Tuning a minibinder against a Halogranum pterin-binding domain-containing protein

The target is a pterin-binding domain-containing protein from Halogranum, and the sequence used here may be just one domain of it. The site spans two helical stretches and the loop between them, mixing alanines and prolines with several acidic side chains.

Target sequence: MVDSDVQTLLSELAAQLDATASRPMRPEVTHWVAEADAIAGDVADADLPNDVVAERVGHVRDLLSNVDETGDEEADDHVAAAETLADEVLARLDDE

The starting design is an 84-residue minibinder: SEEEVRELIEEIEELVEELEERGVIEPELAENVKEFIELFKDEIIESMRKGGKDSEARERLEFYIKKYEFYYKVLMEIREEANQ

Predicted starting complex, target first:
């Protein structure tokens, strides 16, 4: 199962994506972000093995790669932060 | 509930049309709200029916509900300023 540092990163990842719900994003990117948020929230609320978490967070990163610009500067910052957090999670799981 | 979500969506639709007719809403914002409703109106209802069985569907539902509540708040603020 993932350690507490990784769990904290997962909670932050979910929080960043959830914050975009309260931003005026372009409708055509919203479904990518909503699906990424759904996965991140699910993973953050569960106690999952490292390999499952790595697969799910990899999927989050893939979904977010479809988002170039949201049309809202603050939402762009949230997506960028989420991508950074996803990379950090994957890097830590790779070291474990 | 499903009925409460339908009422929220209908209220948002009526509000954006009112603000457009009064000329007090930016056209891009009005278009975004209407397009979001068009793209996702049935999806949120389907998610509500599945939410108790599928944790991802439940999380997705929460995101969309927050999105509708955000738009409602923004539209109400525009109307209040226009009424002053």
């Amino acid at each position: 199962m993932v350690d507490s540092d990784v769990q904290t990163l997962l909670s932050e990842l979910a929080a960043q994506l959830d914050a975009t719900a309260s931003r005026p994003m372009r409708p055509e990117v919203t479904h990518w972000v909503a699906e990424a948020d759904a996965i991140a929230g699910d993973v953050a609320d569960a106690d999952l093995p490292n390999d499952v978490v790595a697969e799910r967070v990899g999927h989050v990163r893939d979904l977010l790669s479809n988002v170039d610009e949201t049309g809202d500067e603050e939402a762009d910052d949230h997506v960028a932060a989420a991508e950074t957090l996803a990379d950090e999670v994957l890097a830590r799981l790779d070291d474990e | 509930s499903e009925e409460e979500v339908r009422e929220l969506i209908e209220e948002i639709e009526e509000l954006v049309e009112e603000l457009e007719e009064r000329g007090v809403i930016e056209p891009e914002l009005a278009e975004n709200v209407k397009e979001f409703i068009e793209l996702f109106k049935d999806e949120i209802i389907e998610s509500m029916r599945k939410g108790g069985k599928d944790s991802e569907a439940r999380e997705r539902l929460e995101f969309y509900i927050k999105k509708y509540e955000f738009y409602y708040k923004v539209l109400m603020e525009i109307r209040e300023e226009a009424n002053q």

The binder's third helix lies along the site, while its second helix meets target Pro27 and Hi&#115;31. All structures and binding outcomes here are computational estimates, and none has been measured. Each trial alters the working design, meaning the best so far, and is compared with it.

The first trial is E56Y/R60T. Binder Glu56 forms a salt bridge with target Arg56 but also rests against the like-charged target Asp42, while binder Arg60 grazes target Ala34 and Ala38. Predicted binding is weaker, and the starting design stays. The variant has no reliable placement on the target, so the loss cannot be traced to either substitution.

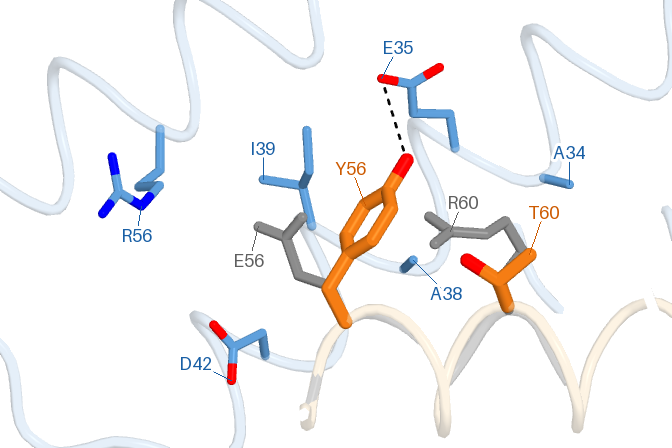
E56Y/R60T near target Ala34, Ala38, Asp42 and Arg56, with old side chains in gray, new ones in orange and target residues in blue. Throughout, dashed lines are the polar contacts of just the one model drawn; a bond that most other predictions lack is treated as absent in the text.

Trial 2, F40V/F63I, swaps two aromatic rings for branched side chains. Binder Phe40 touches target His31, and binder Phe63 covers a patch formed by target Thr20, Ala21, Val33, Ala34 and Asp37. The pair underperforms in silico and is dropped. No clear binding mode emerges, but both replacements are hydrophobic, which suggests that size or shape matters too.

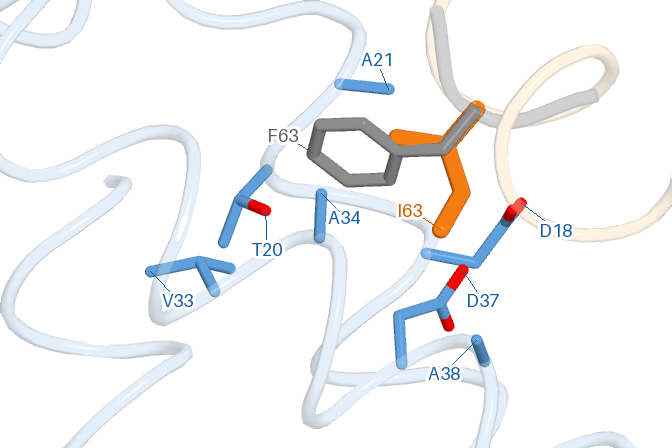
F63I laid onto the working design's pose, by target Thr20, Ala21, Val33, Ala34 and Asp37.

Next comes K66Y/K67V. Both binder lysines touch target Ala21. Lys66 also pairs with target Asp18, and Lys67 hydrogen-bonds to the backbone of target Thr20 and Arg23. The modelled interface deteriorates sharply, so the lysines remain. The new geometry is uncertain, but lost polar contacts are a likely cause, since tyrosine lacks the positive charge and valine's side chain cannot donate a hydrogen bond.

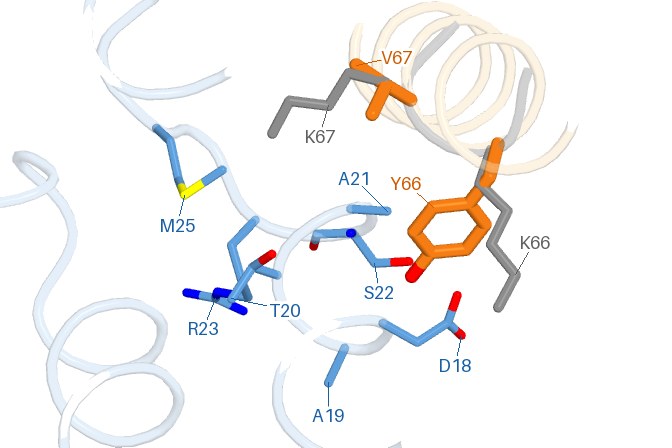
K66Y/K67V overlaid on the working design's pose, beside target Asp18, Thr20, Ala21 and Arg23.

In L39V/Y71Q, binder Leu39 starts out against target Pro27, and binder Tyr71 only brushes target Met25. Predicted binding is much weaker, and neither substitution is kept. The shorter valine may fail to reach the proline, though there is no dependable complex to check and the glutamine could also contribute.

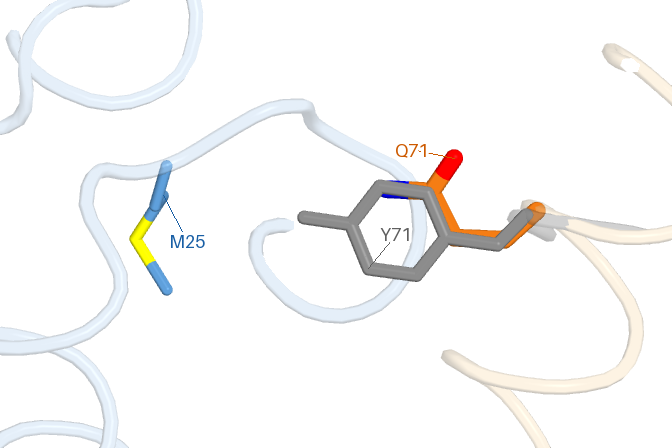
Y71Q placed on the working design's pose, next to target Met25.

Trial 5 is F63M/F70H. Binder Phe63 occupies the patch around target Ala21 and Ala34, while binder Phe70 lies over target Ser22, Arg23 and Pro24. The variant underperforms badly in silico and is set aside. Its position on the target is unresolved. Flexible methionine and the smaller, more polar histidine may be poor stand-ins for broad nonpolar rings.

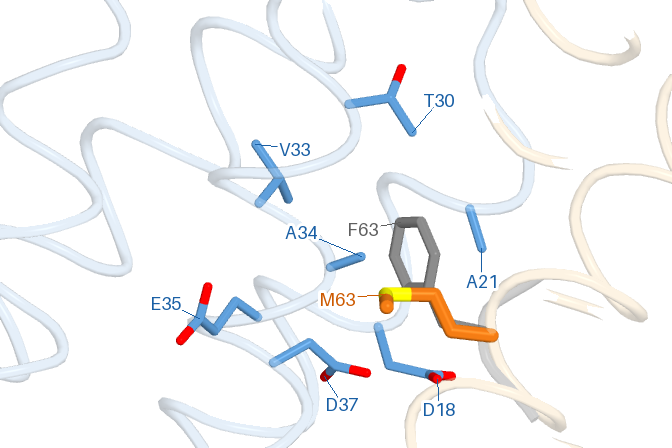
F63M on the working design's pose, among target Ala21, Val33, Ala34 and Asp37.

F63V changes only the binder ring that spans target Ala21 and Ala34. The modelled interface deteriorates greatly, and Phe63 stays. Although no trustworthy arrangement results, this loss belongs to one position. Valine is probably too short to cover the patch, and it is also less suited to a helix.

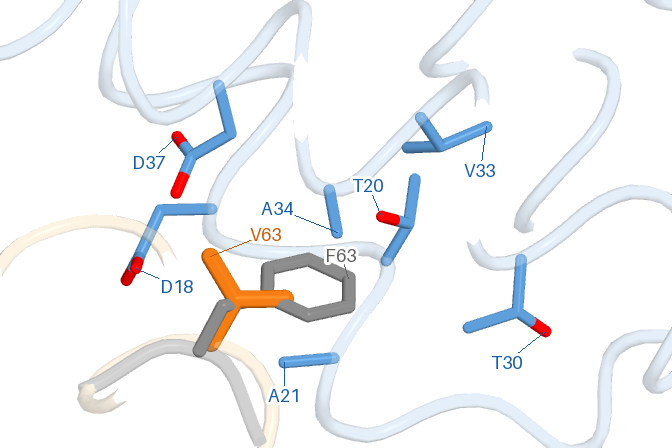
F63V superimposed on the working design's pose, facing target Thr20, Ala21, Val33 and Ala34.

Trial 7, E56Q, neutralizes the binder glutamate that sits between target Asp42 and Arg56. Predicted binding is essentially unchanged, so the working design keeps Glu56. The glutamine rests on target Ala38 and Asp42. It sheds both a repulsion and a salt bridge, and the two effects may roughly cancel.

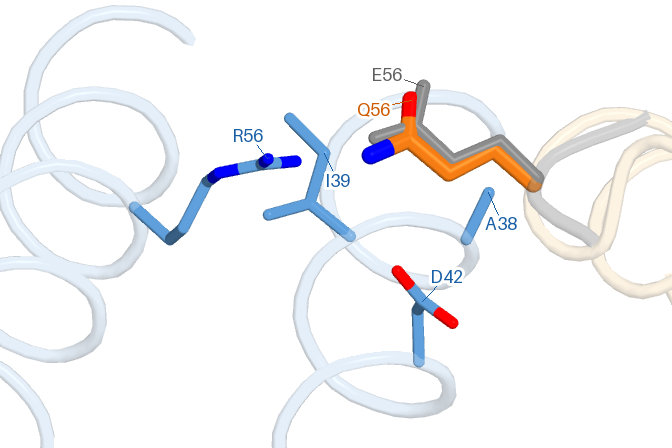
E56Q beside target Ala38, Ile39, Asp42 and Arg56.

F63N/F70Q puts amides in place of the binder rings over the target's alanine patch and its Ser22 to Pro24 stretch. The pair underperforms by a wide margin in silico and is discarded. The binder finds no well-defined seat, plausibly because small polar groups cover less surface and are costly to pull out of water.

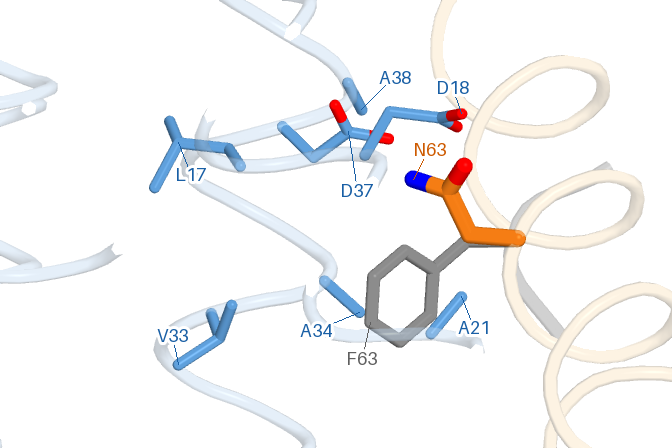
F63N laid onto the working design's pose, near target Ala21, Val33, Ala34 and Asp37.

Trial 9 makes E56N/R60W, replacing the binder glutamate paired with target Arg56 and the binder arginine that skims target Ala34 and Ala38. Predicted binding is far weaker, and the working design stands. Tryptophan may be too bulky here, but without a credible bound structure the cause stays open.

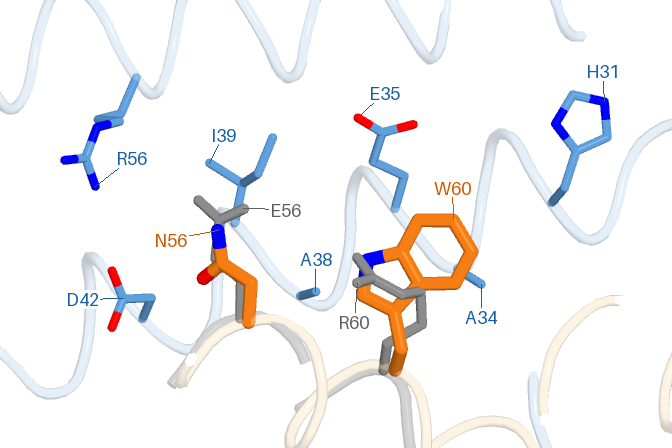
E56N/R60W with target His31, Ala34, Glu35, Ala38, Asp42 and Arg56.

E56K/F70T reverses the binder charge next to target Asp42 and Arg56 and shrinks the side chain lying on target Ser22, Arg23 and Pro24. The modelled interface deteriorates steeply, and both substitutions are dropped. The new contacts cannot be established. Losing the ring would fit the other Phe70 results, though the lysine might also repel target Arg56.

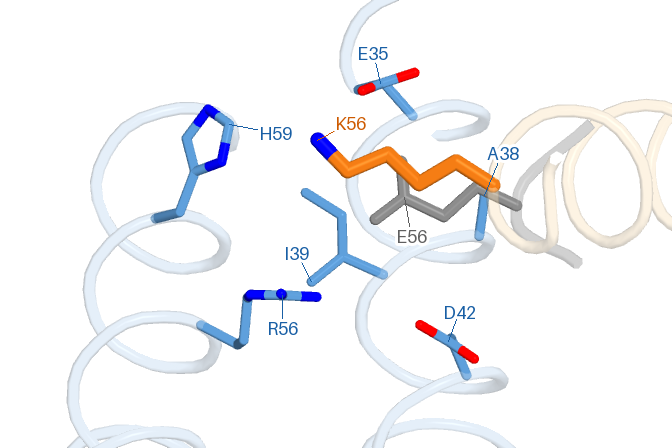
E56K near target Glu35, Ile39, Asp42 and Arg56.

Trial 11 is N32Y/F63V. Binder Asn32 touches target Pro27, and binder Phe63 sits on the target's alanine patch. In silico, the variant underperforms heavily and is not kept. It lacks a convincing docked position, as F63V alone does, so the added tyrosine apparently cannot make up for the missing ring.

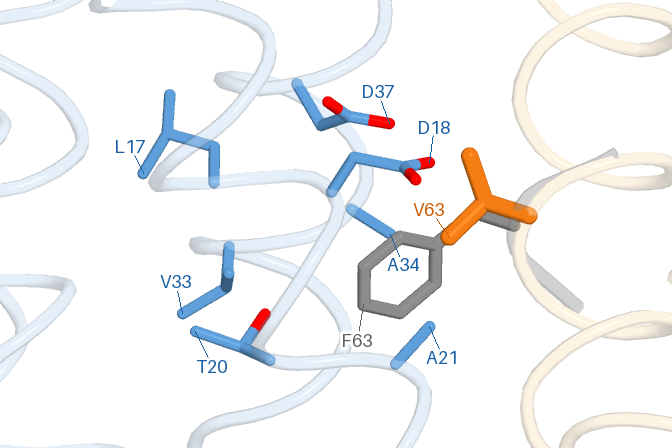
F63V from this pair, overlaid on the working design's pose by target Thr20, Ala21, Ala34 and Asp37.

Next is E59R/F63Y. Binder Glu59 lies on target Ala38 and Gly41, close to the like-charged Asp45, and binder Phe63 reaches target Thr20 at the edge of its patch. Predicted binding is much stronger, and this becomes the working design. Binder Arg59 forms salt bridges with target Asp42 and Asp45, while binder Tyr63 keeps most of the ring's packing and hydrogen-bonds to target Thr20. Elsewhere, binder Lys67 gains a hydrogen bond to the backbone of target Ala21 and a contact with target Thr30, and binder Tyr71 settles on target Pro24. Turning repulsion into attraction and giving the ring a polar partner probably both help, but their shares cannot be separated.

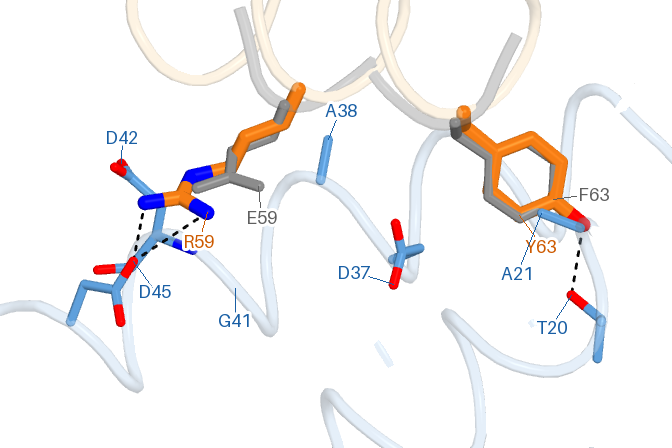
E59R/F63Y with target Thr20, Ala21, Asp37, Asp42 and Asp45.

Trial 13 is E56R/Y63F. Binder Glu56 now touches target Ala38, Ile39 and Asp42 and still pairs with target Arg56, while the hydroxyl of binder Tyr63 bonds to target Thr20. The modelled interface deteriorates, so the working design holds. The new arginine touches target Ile39 but sits near the target's own Arg56, and the phenylalanine packs without the hydrogen bond. Binder Tyr71 leaves target Pro24, although binder Arg60 gains a salt bridge with target Glu35. Charge repulsion, the missing hydroxyl or both could explain the decline.

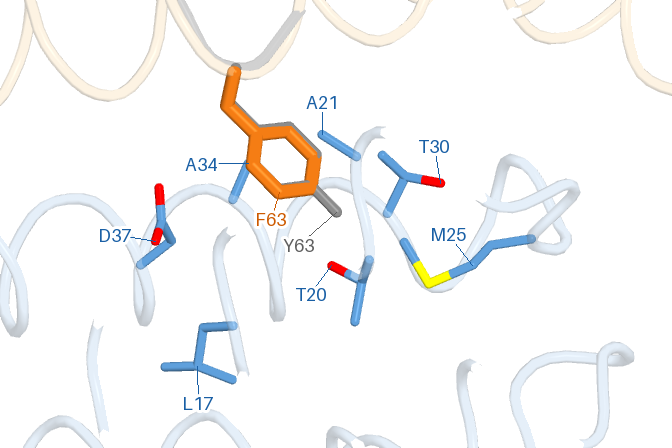
Y63F among target Thr20, Ala21, Ala34 and Asp37.

R59N/Y63S shortens the binder arginine that bridges target Asp42 and Asp45 and the binder tyrosine bonded to target Thr20. Far weaker predicted binding rules the pair out. No bound arrangement can be trusted, but asparagine has no charge and serine has no ring, so both charge pairing and packing probably suffer.

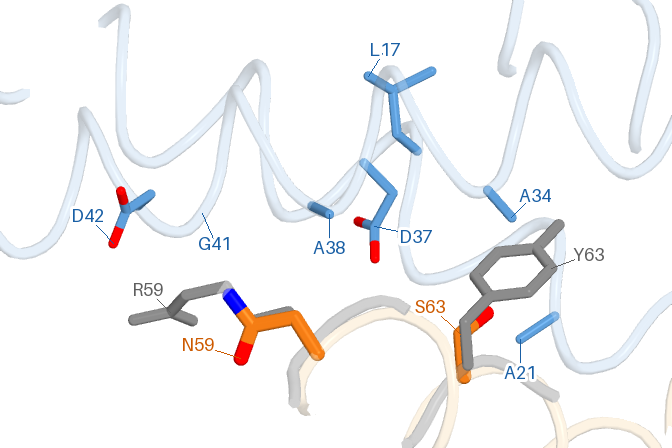
R59N/Y63S on the working design's pose, by target Ala21, Ala34, Asp37 and Asp42.

Trial 15, F70Y/Y71V, concerns the target loop. Binder Phe70 covers target Ser22, Arg23 and Pro24, and binder Tyr71 also touches that proline. The variant underperforms markedly in silico and is left behind. Binder Tyr70 contacts only target Ser22, and binder Val71 has no consistent partner. Uncovering the loop is the likely cost, and either substitution could be responsible.

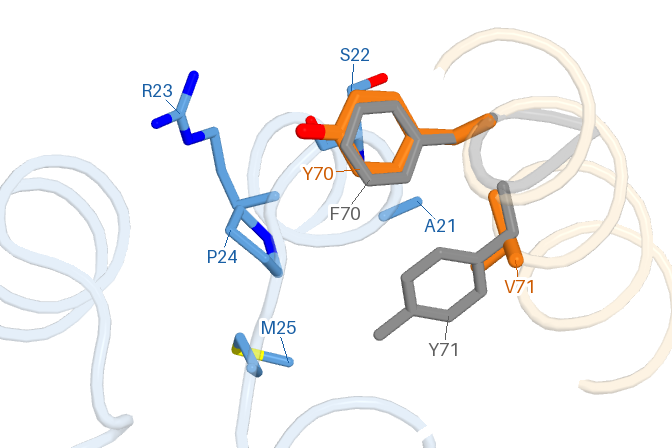
F70Y/Y71V beside target Ser22, Arg23, Pro24 and Met25.

E35T/E56V removes two acidic side chains from the binder. Binder Glu35 rests on target Pro27 near target Glu28, and binder Glu56 lies between target Asp42 and Arg56. The modelled interface improves, and both substitutions enter the working design. Binder Thr35 keeps the proline contact, and binder Val56 sits on target Ala38, Ile39 and Asp42, giving up the salt bridge to target Arg56. Binder Arg60 pairs with target Glu35, while binder Arg59 loses its salt bridge to target Asp42 and binder Lys67 leaves target Thr30. Less repulsion from an acidic surface may help. Since E56Q alone makes little difference, the gain more likely involves position 35 or valine's nonpolar packing.

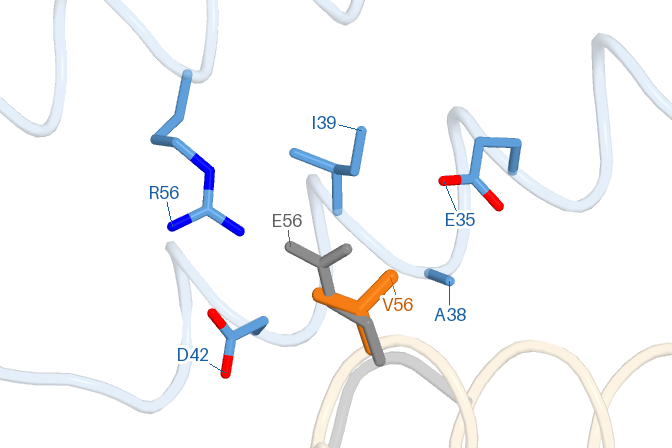
E56V with target Glu35, Ala38, Ile39, Asp42 and Arg56.

Trial 17 is Y68L, at a binder tyrosine with no persistent contact to the target. It outperforms the working design in silico and is carried forward. The leucine has no regular target partner either, but binder Phe36 now touches target Thr30, and binder Tyr71 comes off target Pro24. The contacts do not readily explain the gain, which may reflect a shift in the binder's own packing.

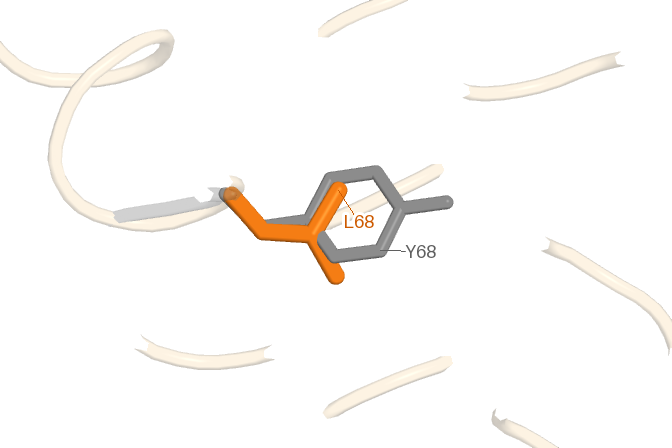
Y68L, with no target residue near enough to be drawn.

The best design overall carries E35T/E56V/E59R/F63Y/Y68L. Its interface is modelled with confidence, and its predicted binding is much stronger than the starting design's.

Final sequence: SEEEVRELIEEIEELVEELEERGVIEPELAENVKTFIELFKDEIIESMRKGGKDSVARRRLEYYIKKLEFYYKVLMEIREEANQ

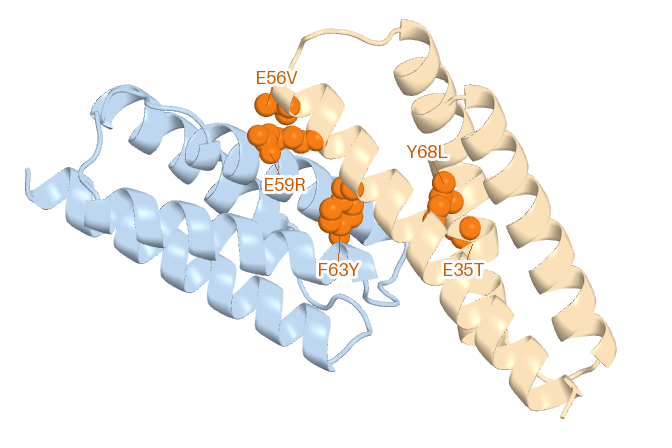
The final complex, with the target in pale blue, the binder in pale orange and side chains that differ from the start as orange spheres.

Against this target, the predictions favor an aromatic ring at binder position 63, over target Ala21 and Ala34, with tyrosine adding a hydrogen bond to target Thr20. Around it they favor positive side chains: binder Arg59 for target Asp45, binder Arg60 for target Glu35, binder Lys66 for target Asp18, and binder Lys67 for the target backbone at Thr20 and Arg23. Binder Phe70 covers the start of the target loop, and binder Leu39 and Phe40 supply nonpolar bulk against target Pro27 and His31. The best design also has small uncharged residues at binder positions 35 and 56 and leucine at 68. Apart from the ring at 63 and the leucine at 68, these preferences rest on paired substitutions and are less certain. The predictions argue against giving up that ring, trimming the side chains that cover the target's prolines, stripping the binder's lysines and arginines from the interface, or placing like charges face to face.